Designing a minibinder for an RCK N-terminal domain

A tyrosine sits on a strand of our target, the RCK N-terminal domain-containing protein from Actinomycetes bacterium, offering its broad ring to a binder. Around it lie small hydrophobic residues and the long, positively charged side chains of lysine and arginine.

The target sequence is: MSVLLVRPSKQIGSAVIGLLTSQGDTVRVIDADASLAARWKELGAYVAVGSEADADLVERAAQDVRTIVLFEDAQTSIGAVLEGAEMAGVERLVVCAPKPADHVLTRMRASQMDHVVLKVGSGLWGRARRVSGTAAAIDAADDLGGHPRLELDLEDATDRRSLGLQR

The starting design is a 75-residue minibinder: SEVKKIAEKILKKAEDKNGRGPFPWDELPELKKLAEKAGGEEKEKIEKFIDDVQKGEAKDPKELAEKIKKFIESV

In silico complex, binder last:
């Protein structure tokens, strides 16, 4: 099963690509930034170089994708991403951001798309633990059964437990 | 050749739906495996093509399809 990452952040993106490739998965990425695209290729991902604001690109990239993961820098493109995802028949959208935008939350609540919104916290733990914990949360959100419609704060132990993460 | 057959699948996807066909997610890893087997100049040529496909998700499907056709002719 394939996961599509849209504009992964440098550190969380590297961690989630590393986690998924270690599981034997092929990781797919959309990223318009050429230097980041080169980084994702070096880590073993395949990249559709282009803009997530182009719903046609999102649709083409999301064929046979179960889960799209939308990162902070792509939040302004939520409309195009949802359009492309729905056209491709994507089952689930995961949003991963330090501060999910209000307009993204409004769109997710109005959409029929299954979704998990992950608010990335600063935490009491260091950056490395936050980065690895967020990568694990993305993986767990992709693995969730049923038809989730969740908005979770990764600094909240109850929310982490709802993903099956230890605290 | 095996490389030619896979590149033809990529061309078909690039021309599908008036140039809006699916991204060749499965074909690129297959080409990469063949490039590793070939080595040398052939490896570099195939790897450049893989890069061109990844970068060539431009809005001009005729340009991408022409690059793919030229690659097919060269193998």
């Amino acid at each position: 099963m394939s996961v599509l990452l849209v504009r992964p952040s440098k550190q969380i993106g590297s961690a989630v690509i590393g986690l998924l490739t270690s599981q034997g998965d092929t990781v797919r990425v959309i990223d318009a930034d050429a230097s980041l695209a080169a980084r994702w290729k070096e880590l073993g991902a395949y990249v559709a170089v282009g803009s997530e604001a182009d719903a046609d690109l999102v649709e083409r990239a999301a064929q046979d994708v179960r889960t799209i993961v939308l990162f902070e820098d792509a939040q302004t493109s939520i409309g195009a991403v949802l359009e492309g995802a729905e056209m491709a028949g994507v089952e689930r959208l995961v949003v991963c951001a330090p501060k999910p935008a209000d307009h993204v939350l409004t769109r997710m609540r109005a959409s029929q798309m299954d979704h998990v919104v992950l608010k990335v916290g600063s935490g009491l733990w260091g950056r490395a633990r936050r980065v690895s914990g967020t990568a694990a949360a993305i993986d767990a959100a992709d693995d969730l059964g049923g038809h989730p419609r969740l908005e979770l704060d990764l600094e909240d132990a109850t929310d982490r437990r709802s993903l099956g993460l230890q605290r | 050749s095996e490389v030619k057959k896979i590149a033809e699948k990529i061309l078909k996807k690039a021309e599908d739906k008036n140039g809006r066909g699916p991204f060749p997610w499965d074909e690129l890893p297959e080409l990469k495996k063949l490039a590793e087997k070939a080595g040398g100049e052939e490896k570099e040529k195939i790897e450049k093509f893989i890069d061109d496909v990844q970068k060539g998700e431009a809005k001009d499907p005729k340009e991408l399809a022409e690059k793919i056709k030229k690659f097919i002719e060269s193998v």

All structures and binding effects here come from computation, and none is measured.

In the starting model, the binder's Trp25, Leu28 and Pro29 gather around that tyrosine, Tyr46. The binder loop carrying Trp25 also meets the target near Arg60 and Ala61, while the binder's third helix brings Asp51 and Gln54 up to the target's Lys41. Each candidate is made from the current lead, the best design so far, and compared with it.

The first candidate carries p.Gln54Trp, after which the binder is predicted to lose affinity relative to the starting design. Gln54 rests against the target's Lys41 and Val47, hydrogen bonding to the Val47 backbone through its side chain and to the Val49 backbone through its own main chain. With tryptophan, the binder cannot be placed reliably, perhaps because the bulky ring cannot reproduce that fit.

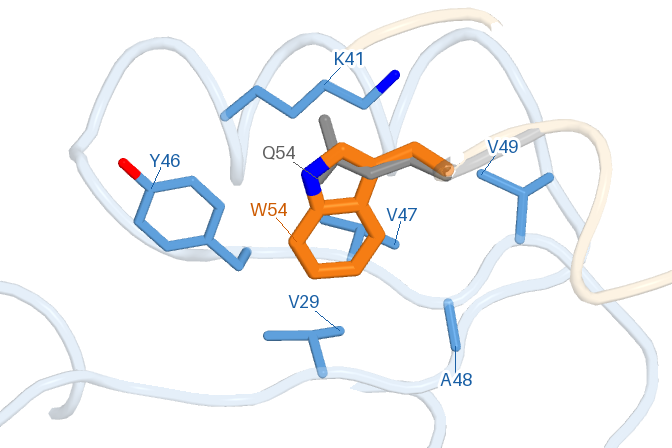
p.Gln54Trp is overlaid on the earlier pose, with the old side chain gray, the new one orange and target residues, including Lys41, Val47 and Val49, blue. Each close-up shows one of several predicted models, with close polar atoms joined by dashes; a bond that most other predictions lack is treated as absent in the text.

As far as predicted binding goes, combining p.Lys55Asn and p.Glu57Gln in the third helix is highly beneficial. Lys55 only grazes the target, whereas Asn55 hydrogen bonds to its Lys41, plausibly also easing repulsion between like charges. Gln57 trades the glutamate's salt bridge with target Arg60 for a hydrogen bond to the Val47 backbone and contact with Ala48.

Elsewhere, the binder's Phe23, Trp25 and Ala58 gain packing against the target's Arg60, Ala48 and Leu57, respectively. Pro22 leaves target Gln63, and Phe23 loses its backbone bond to Arg60. Neither substitution can take the credit alone, and both enter the current lead.

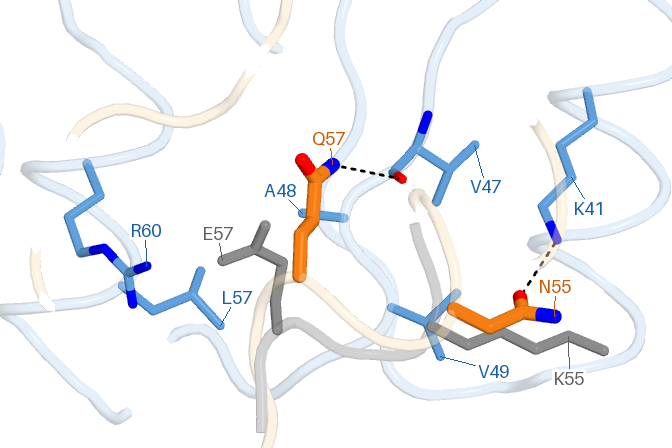
p.Lys55Asn and p.Glu57Gln are shown with target Lys41, Val47, Ala48 and Arg60.

Following p.Gly21Glu and p.Gln54Lys, the target is expected to be bound far worse than by the current lead. The loop's Gly21 has a backbone hydrogen bond to target Arg60, but the candidate yields no dependable structure to compare. Losing glycine may strain the loop, and Lys54 would put a positive charge beside the target's Lys41.

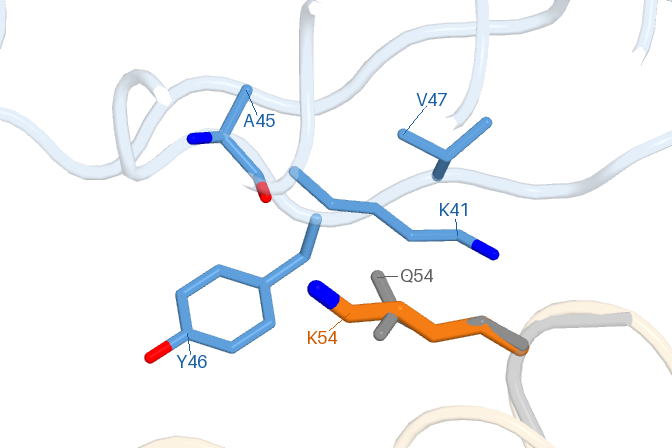
p.Gln54Lys is overlaid on the earlier pose beside target Lys41, Tyr46 and Val47.

According to the prediction, the candidate with p.Gln54Glu and p.Ala58Val binds far worse than the current lead. Ala58, just past the third helix, normally touches target Leu57. A branched valine might crowd that spot, or glutamate might break the bond to target Val47, but the modelled complex is too uncertain to say.

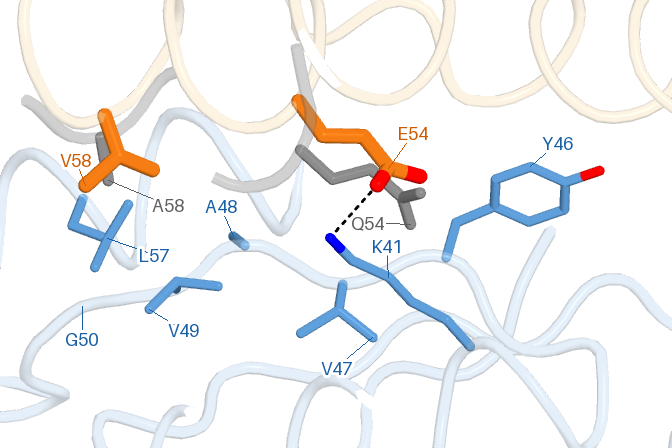
p.Gln54Glu and p.Ala58Val appear with target Lys41, Val47, Val49 and Leu57.

After p.Asp51Glu and p.Gln54Met, the binder shows a large loss in computed affinity. In the current lead, Asp51 forms a salt bridge with target Lys41. Glutamate keeps the charge but extends its reach, while methionine has roughly glutamine's size without its amide. Either change could be why no convincing arrangement emerges.

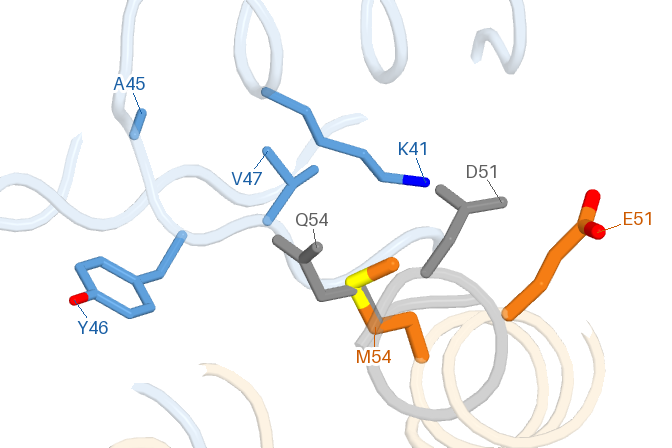
p.Asp51Glu and p.Gln54Met are drawn near target Lys41, Tyr46 and Val47.

For modelled binding, the loop substitutions p.Gly21Tyr and p.Trp25Glu are severely detrimental. Trp25 spreads across the target's Arg28, Tyr46, Val47, Ala48 and Ala61, and hydrogen bonds to the Ala61 backbone. The candidate has no trustworthy placement. A small, charged side chain is probably a poor replacement for that ring system, though the lost glycine may matter too.

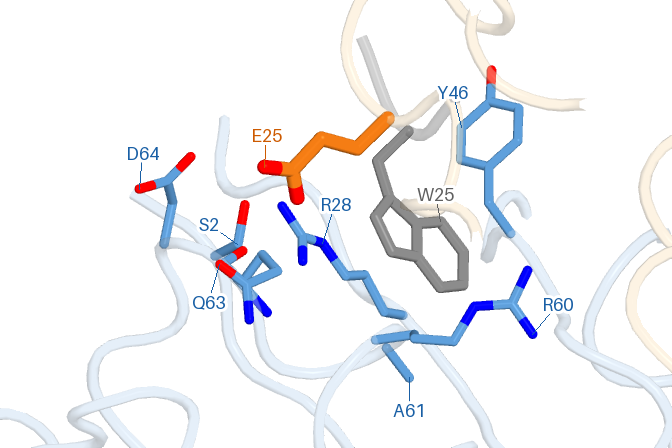
p.Trp25Glu is overlaid on the earlier pose among target Arg28, Tyr46 and Ala61.

Following p.Phe23Met, the target is predicted to be bound better than by the current lead. In the binder's loop, Phe23 lies against the target's Ala48, Arg60 and Ala61. Methionine keeps those partners and also reaches target Leu57, suggesting that a flexible hydrophobic chain follows this surface more easily than a rigid ring. Met23 is carried forward.

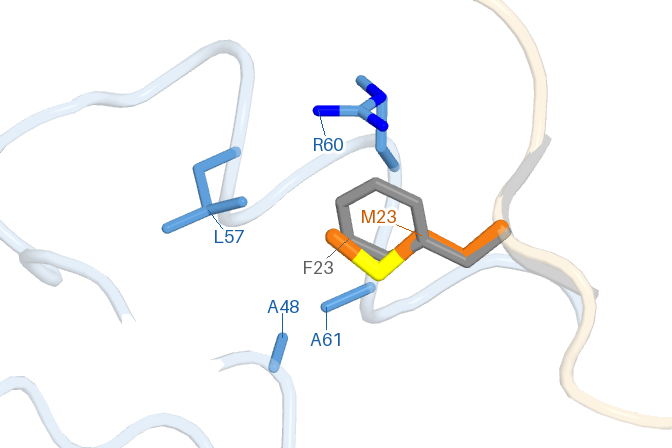
p.Phe23Met is shown with target Ala48, Leu57, Arg60 and Ala61.

By the prediction, the p.Trp25Tyr candidate binds worse than the current lead. Tyrosine still meets the target's Arg28, Tyr46 and Ala61, but gives up Val47, Ala48 and the hydrogen bond to the Ala61 backbone. The binder's Gln54 also loses touch with Tyr46. Being aromatic seems insufficient here, with tryptophan's larger surface and ring NH both likely to contribute.

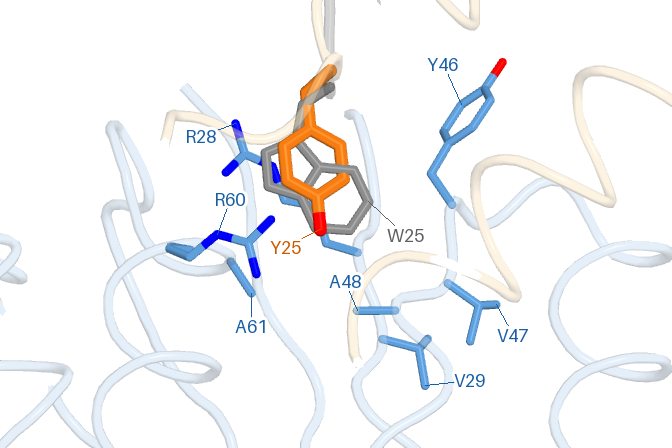
p.Trp25Tyr appears among target Arg28, Tyr46, Val47, Ala48 and Ala61.

After p.Gln54Glu alone, the binder is expected to suffer a large loss in affinity. Its contacts cannot be assigned with confidence, but the chemistry is instructive. Glutamate has nearly the shape of glutamine, yet lacks the amide NH2 that can donate a hydrogen bond to a backbone carbonyl. The bond to target Val47 is the likely casualty, and attraction to nearby Lys41 apparently cannot compensate.

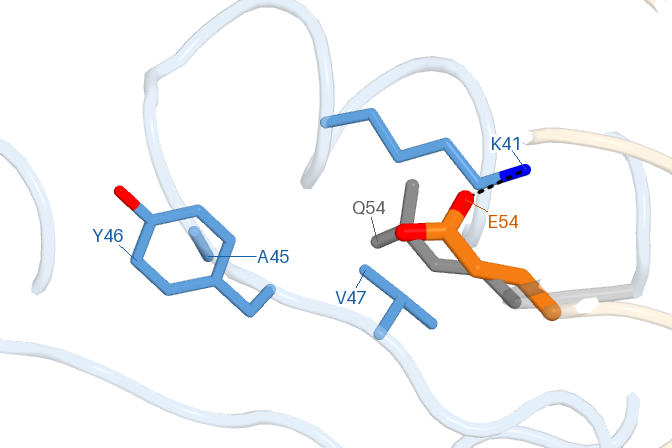
p.Gln54Glu is drawn beside target Lys41, Ala45, Tyr46 and Val47.

As far as computed binding goes, p.Lys32Tyr with p.Asp51Gly is strongly detrimental. On the second helix, Tyr32 settles against target Tyr46, which lysine hardly reaches. However, Gly51 forfeits the salt bridge to target Lys41, Gln54 loses its packing against target Tyr46 and Val47, and Gln57 loses a hydrogen bond it has to target Arg60 in the current lead. A loosened third helix plausibly outweighs the new aromatic contact.

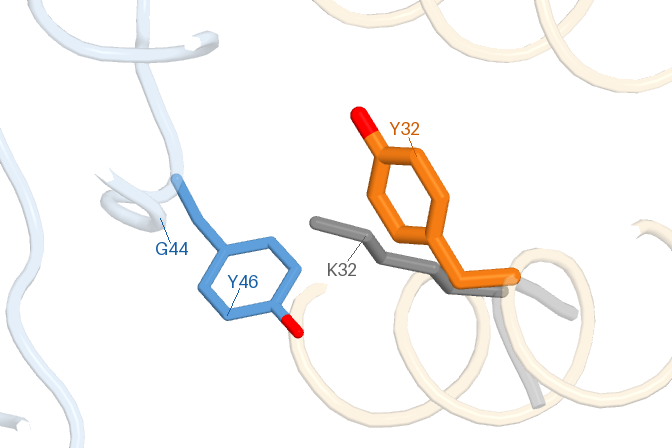
p.Lys32Tyr is shown with target Gly44 and Tyr46.

Following p.Lys32Phe and p.Gln54Asp, the target is predicted to be bound far more weakly. Lys32 has little contact to lose, whereas aspartate removes both the reach and the donor that Gln54 uses at target Val47. That makes position 54 the likelier cause, although the model offers no reliable complex to check.

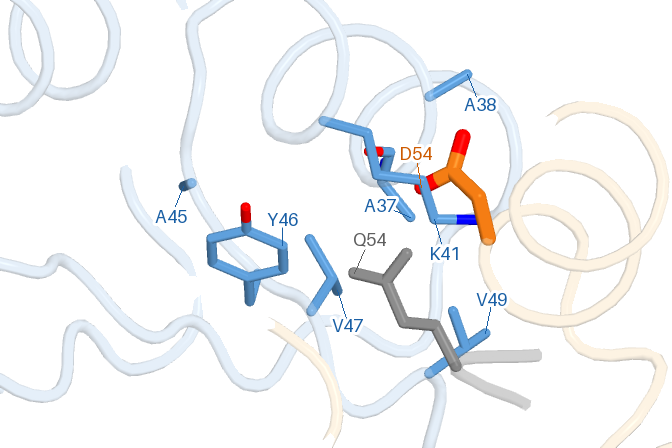
p.Gln54Asp is overlaid on the earlier pose near target Lys41, Tyr46, Val47 and Val49.

The prediction has the candidate with p.Asn55Leu and p.Ala58Lys binding far worse than the current lead. Leucine cannot make Asn55's hydrogen bond to target Lys41, and lysine brings a long, charged chain to where Ala58 meets target Leu57. Both are plausible penalties, but the binder's position is unresolved.

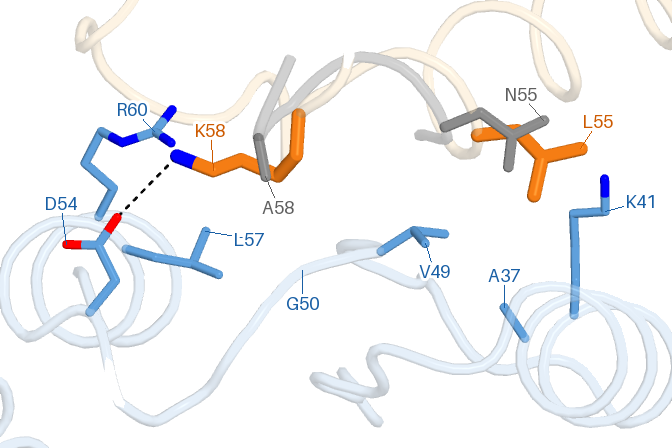
p.Asn55Leu and p.Ala58Lys appear with target Lys41, Val49, Leu57 and Arg60.

After p.Arg20Gly and p.Met23Val, the binder shows a predicted gain in affinity. Gly20 gives up arginine's salt bridge with target Asp56. Val23 no longer reaches the target's Ala48 or Leu57, but stays against Arg60 and Ala61 and restores the main-chain hydrogen bond with Arg60. The binder's Pro22 returns to target Gln63 and Gln57 to target Ala48, while Ala58 leaves target Leu57.

This mixed exchange does not clearly explain the gain, though the loop may sit more comfortably with smaller side chains. Both substitutions join the current lead.

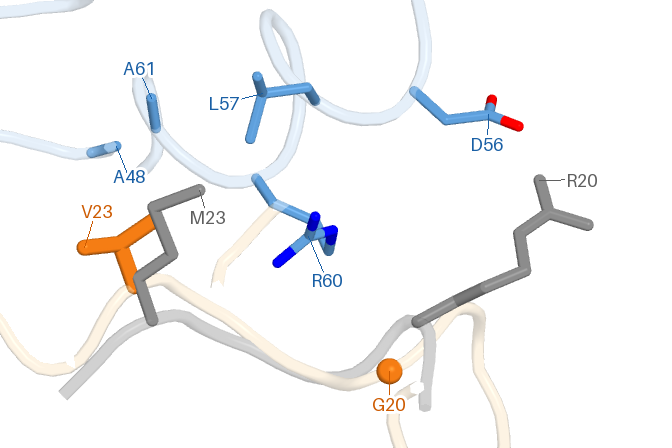
p.Arg20Gly and p.Met23Val are drawn with target Asp56, Leu57, Arg60 and Ala61.

In this new background, p.Gln54Glu is highly detrimental to predicted binding. Gln54 still bonds to the target backbone at Val47 and Val49 in the current lead, and glutamate again leaves the complex ill defined. The revised loop does not appear to relieve the need for the amide.

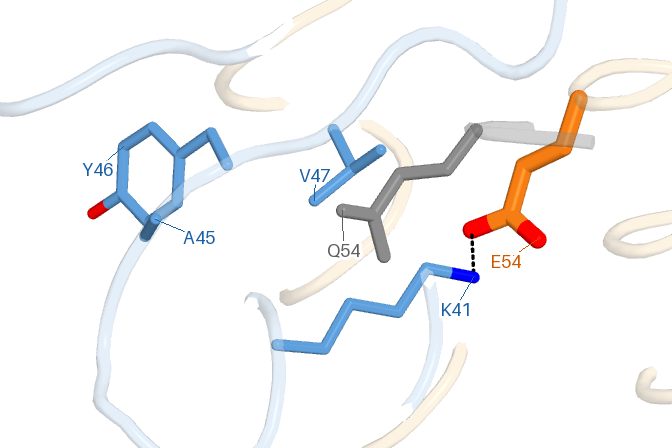
p.Gln54Glu is shown near target Lys41, Ala45, Tyr46 and Val47.

Following p.Pro22Gln and p.Gln54Met, the target is expected to be bound much less well. Pro22 leans on target Gln63 and may stiffen the loop, while methionine cannot supply Gln54's side-chain bond to target Val47. No credible bound structure results, and the two effects cannot be separated.

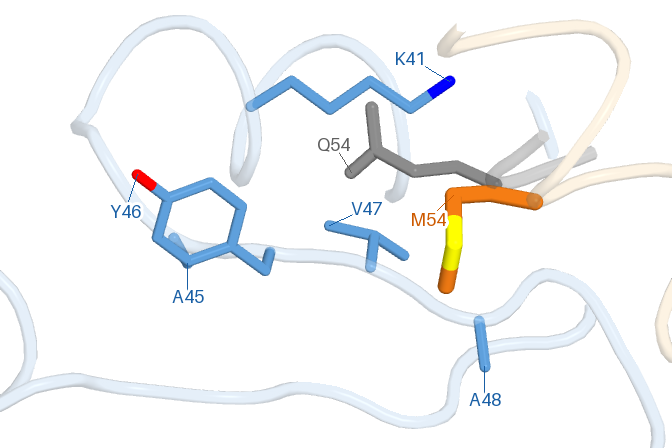
p.Gln54Met appears beside target Lys41, Tyr46, Val47 and Ala48.

According to the prediction, the candidate with p.Val23Glu and p.Trp25Tyr binds far worse than the current lead. Tyr25 alone was already unfavorable, but still gave a defined complex, which this pair does not. A charge where Val23 nestles against the target's Arg60 and Ala61 may add to the cost.

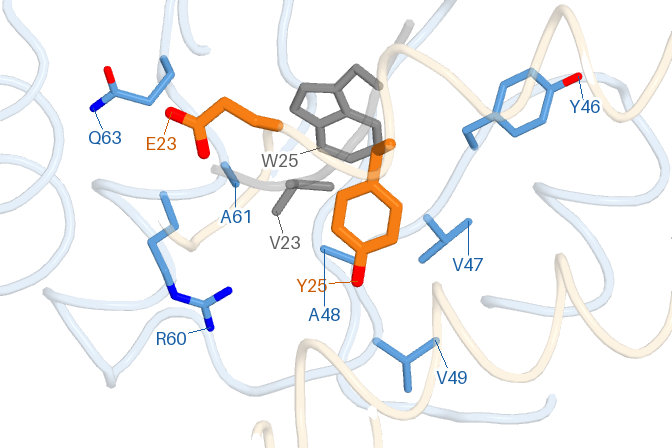
p.Val23Glu and p.Trp25Tyr are overlaid on the earlier pose with target Tyr46, Arg60 and Ala61.

After p.Gly21Thr and p.Gln54Asn, computed affinity falls far below that of the current lead. The new contacts are uncertain. Asparagine keeps the amide but is one carbon shorter, so it may fall short of target Val47. Gly21 now only brushes target Arg60, though threonine could still distort the loop.

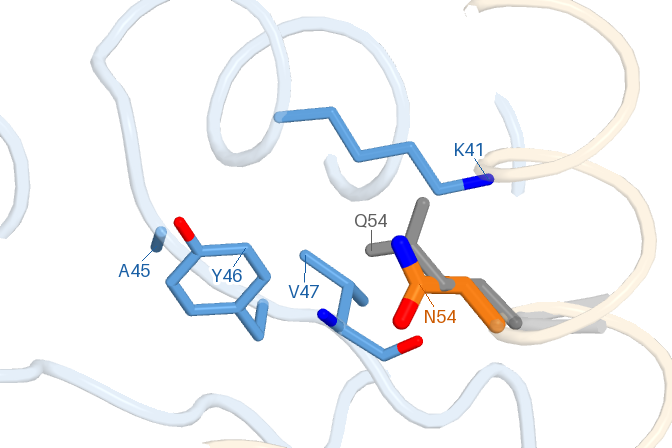
p.Gln54Asn is drawn with target Lys41, Ala45, Tyr46 and Val47.

The best design overall carries p.Arg20Gly, p.Phe23Val, p.Lys55Asn and p.Glu57Gln, and is predicted to bind far better than the start, with a confidently modelled interface.

Its sequence is: SEVKKIAEKILKKAEDKNGGGPVPWDELPELKKLAEKAGGEEKEKIEKFIDDVQNGQAKDPKELAEKIKKFIESV

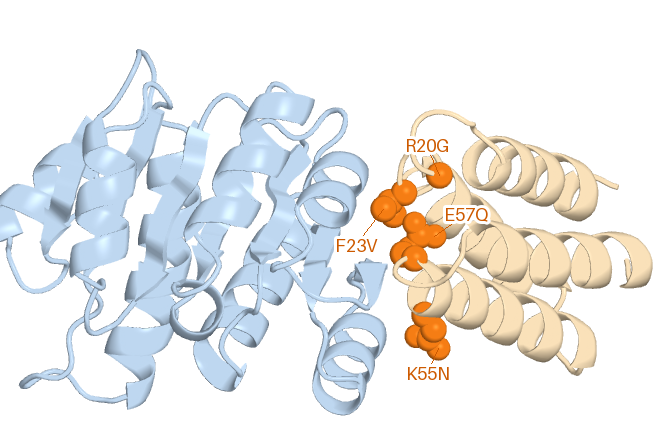
The final complex has the target in pale blue and the binder in pale orange, with side chains that differ from the start as orange spheres.

The predictions favor a binder that covers the surface around the target's Tyr46 and hydrogen bonds to the exposed backbone nearby. Binder Trp25 supplies a broad ring and a bond to target Ala61, with Leu28 and Pro29 helping to cover Tyr46. Binder Gln54 supplies a neutral amide long enough to reach target Val47. Around these, the favored design meets target Lys41 with an acidic Asp51 and a neutral, polar Asn55, and target Arg60 with Gln57. Binder position 23 suits a moderately sized hydrophobic residue, either methionine or, alongside Gly20, valine.

The predictions argue most clearly against making binder position 54 acidic or bulky, and against shrinking Trp25. Replacing the binder's Gly21, Pro22, Asp51, Asn55 or Ala58, or putting a charge at position 23, also looks risky, although that evidence comes only from paired substitutions.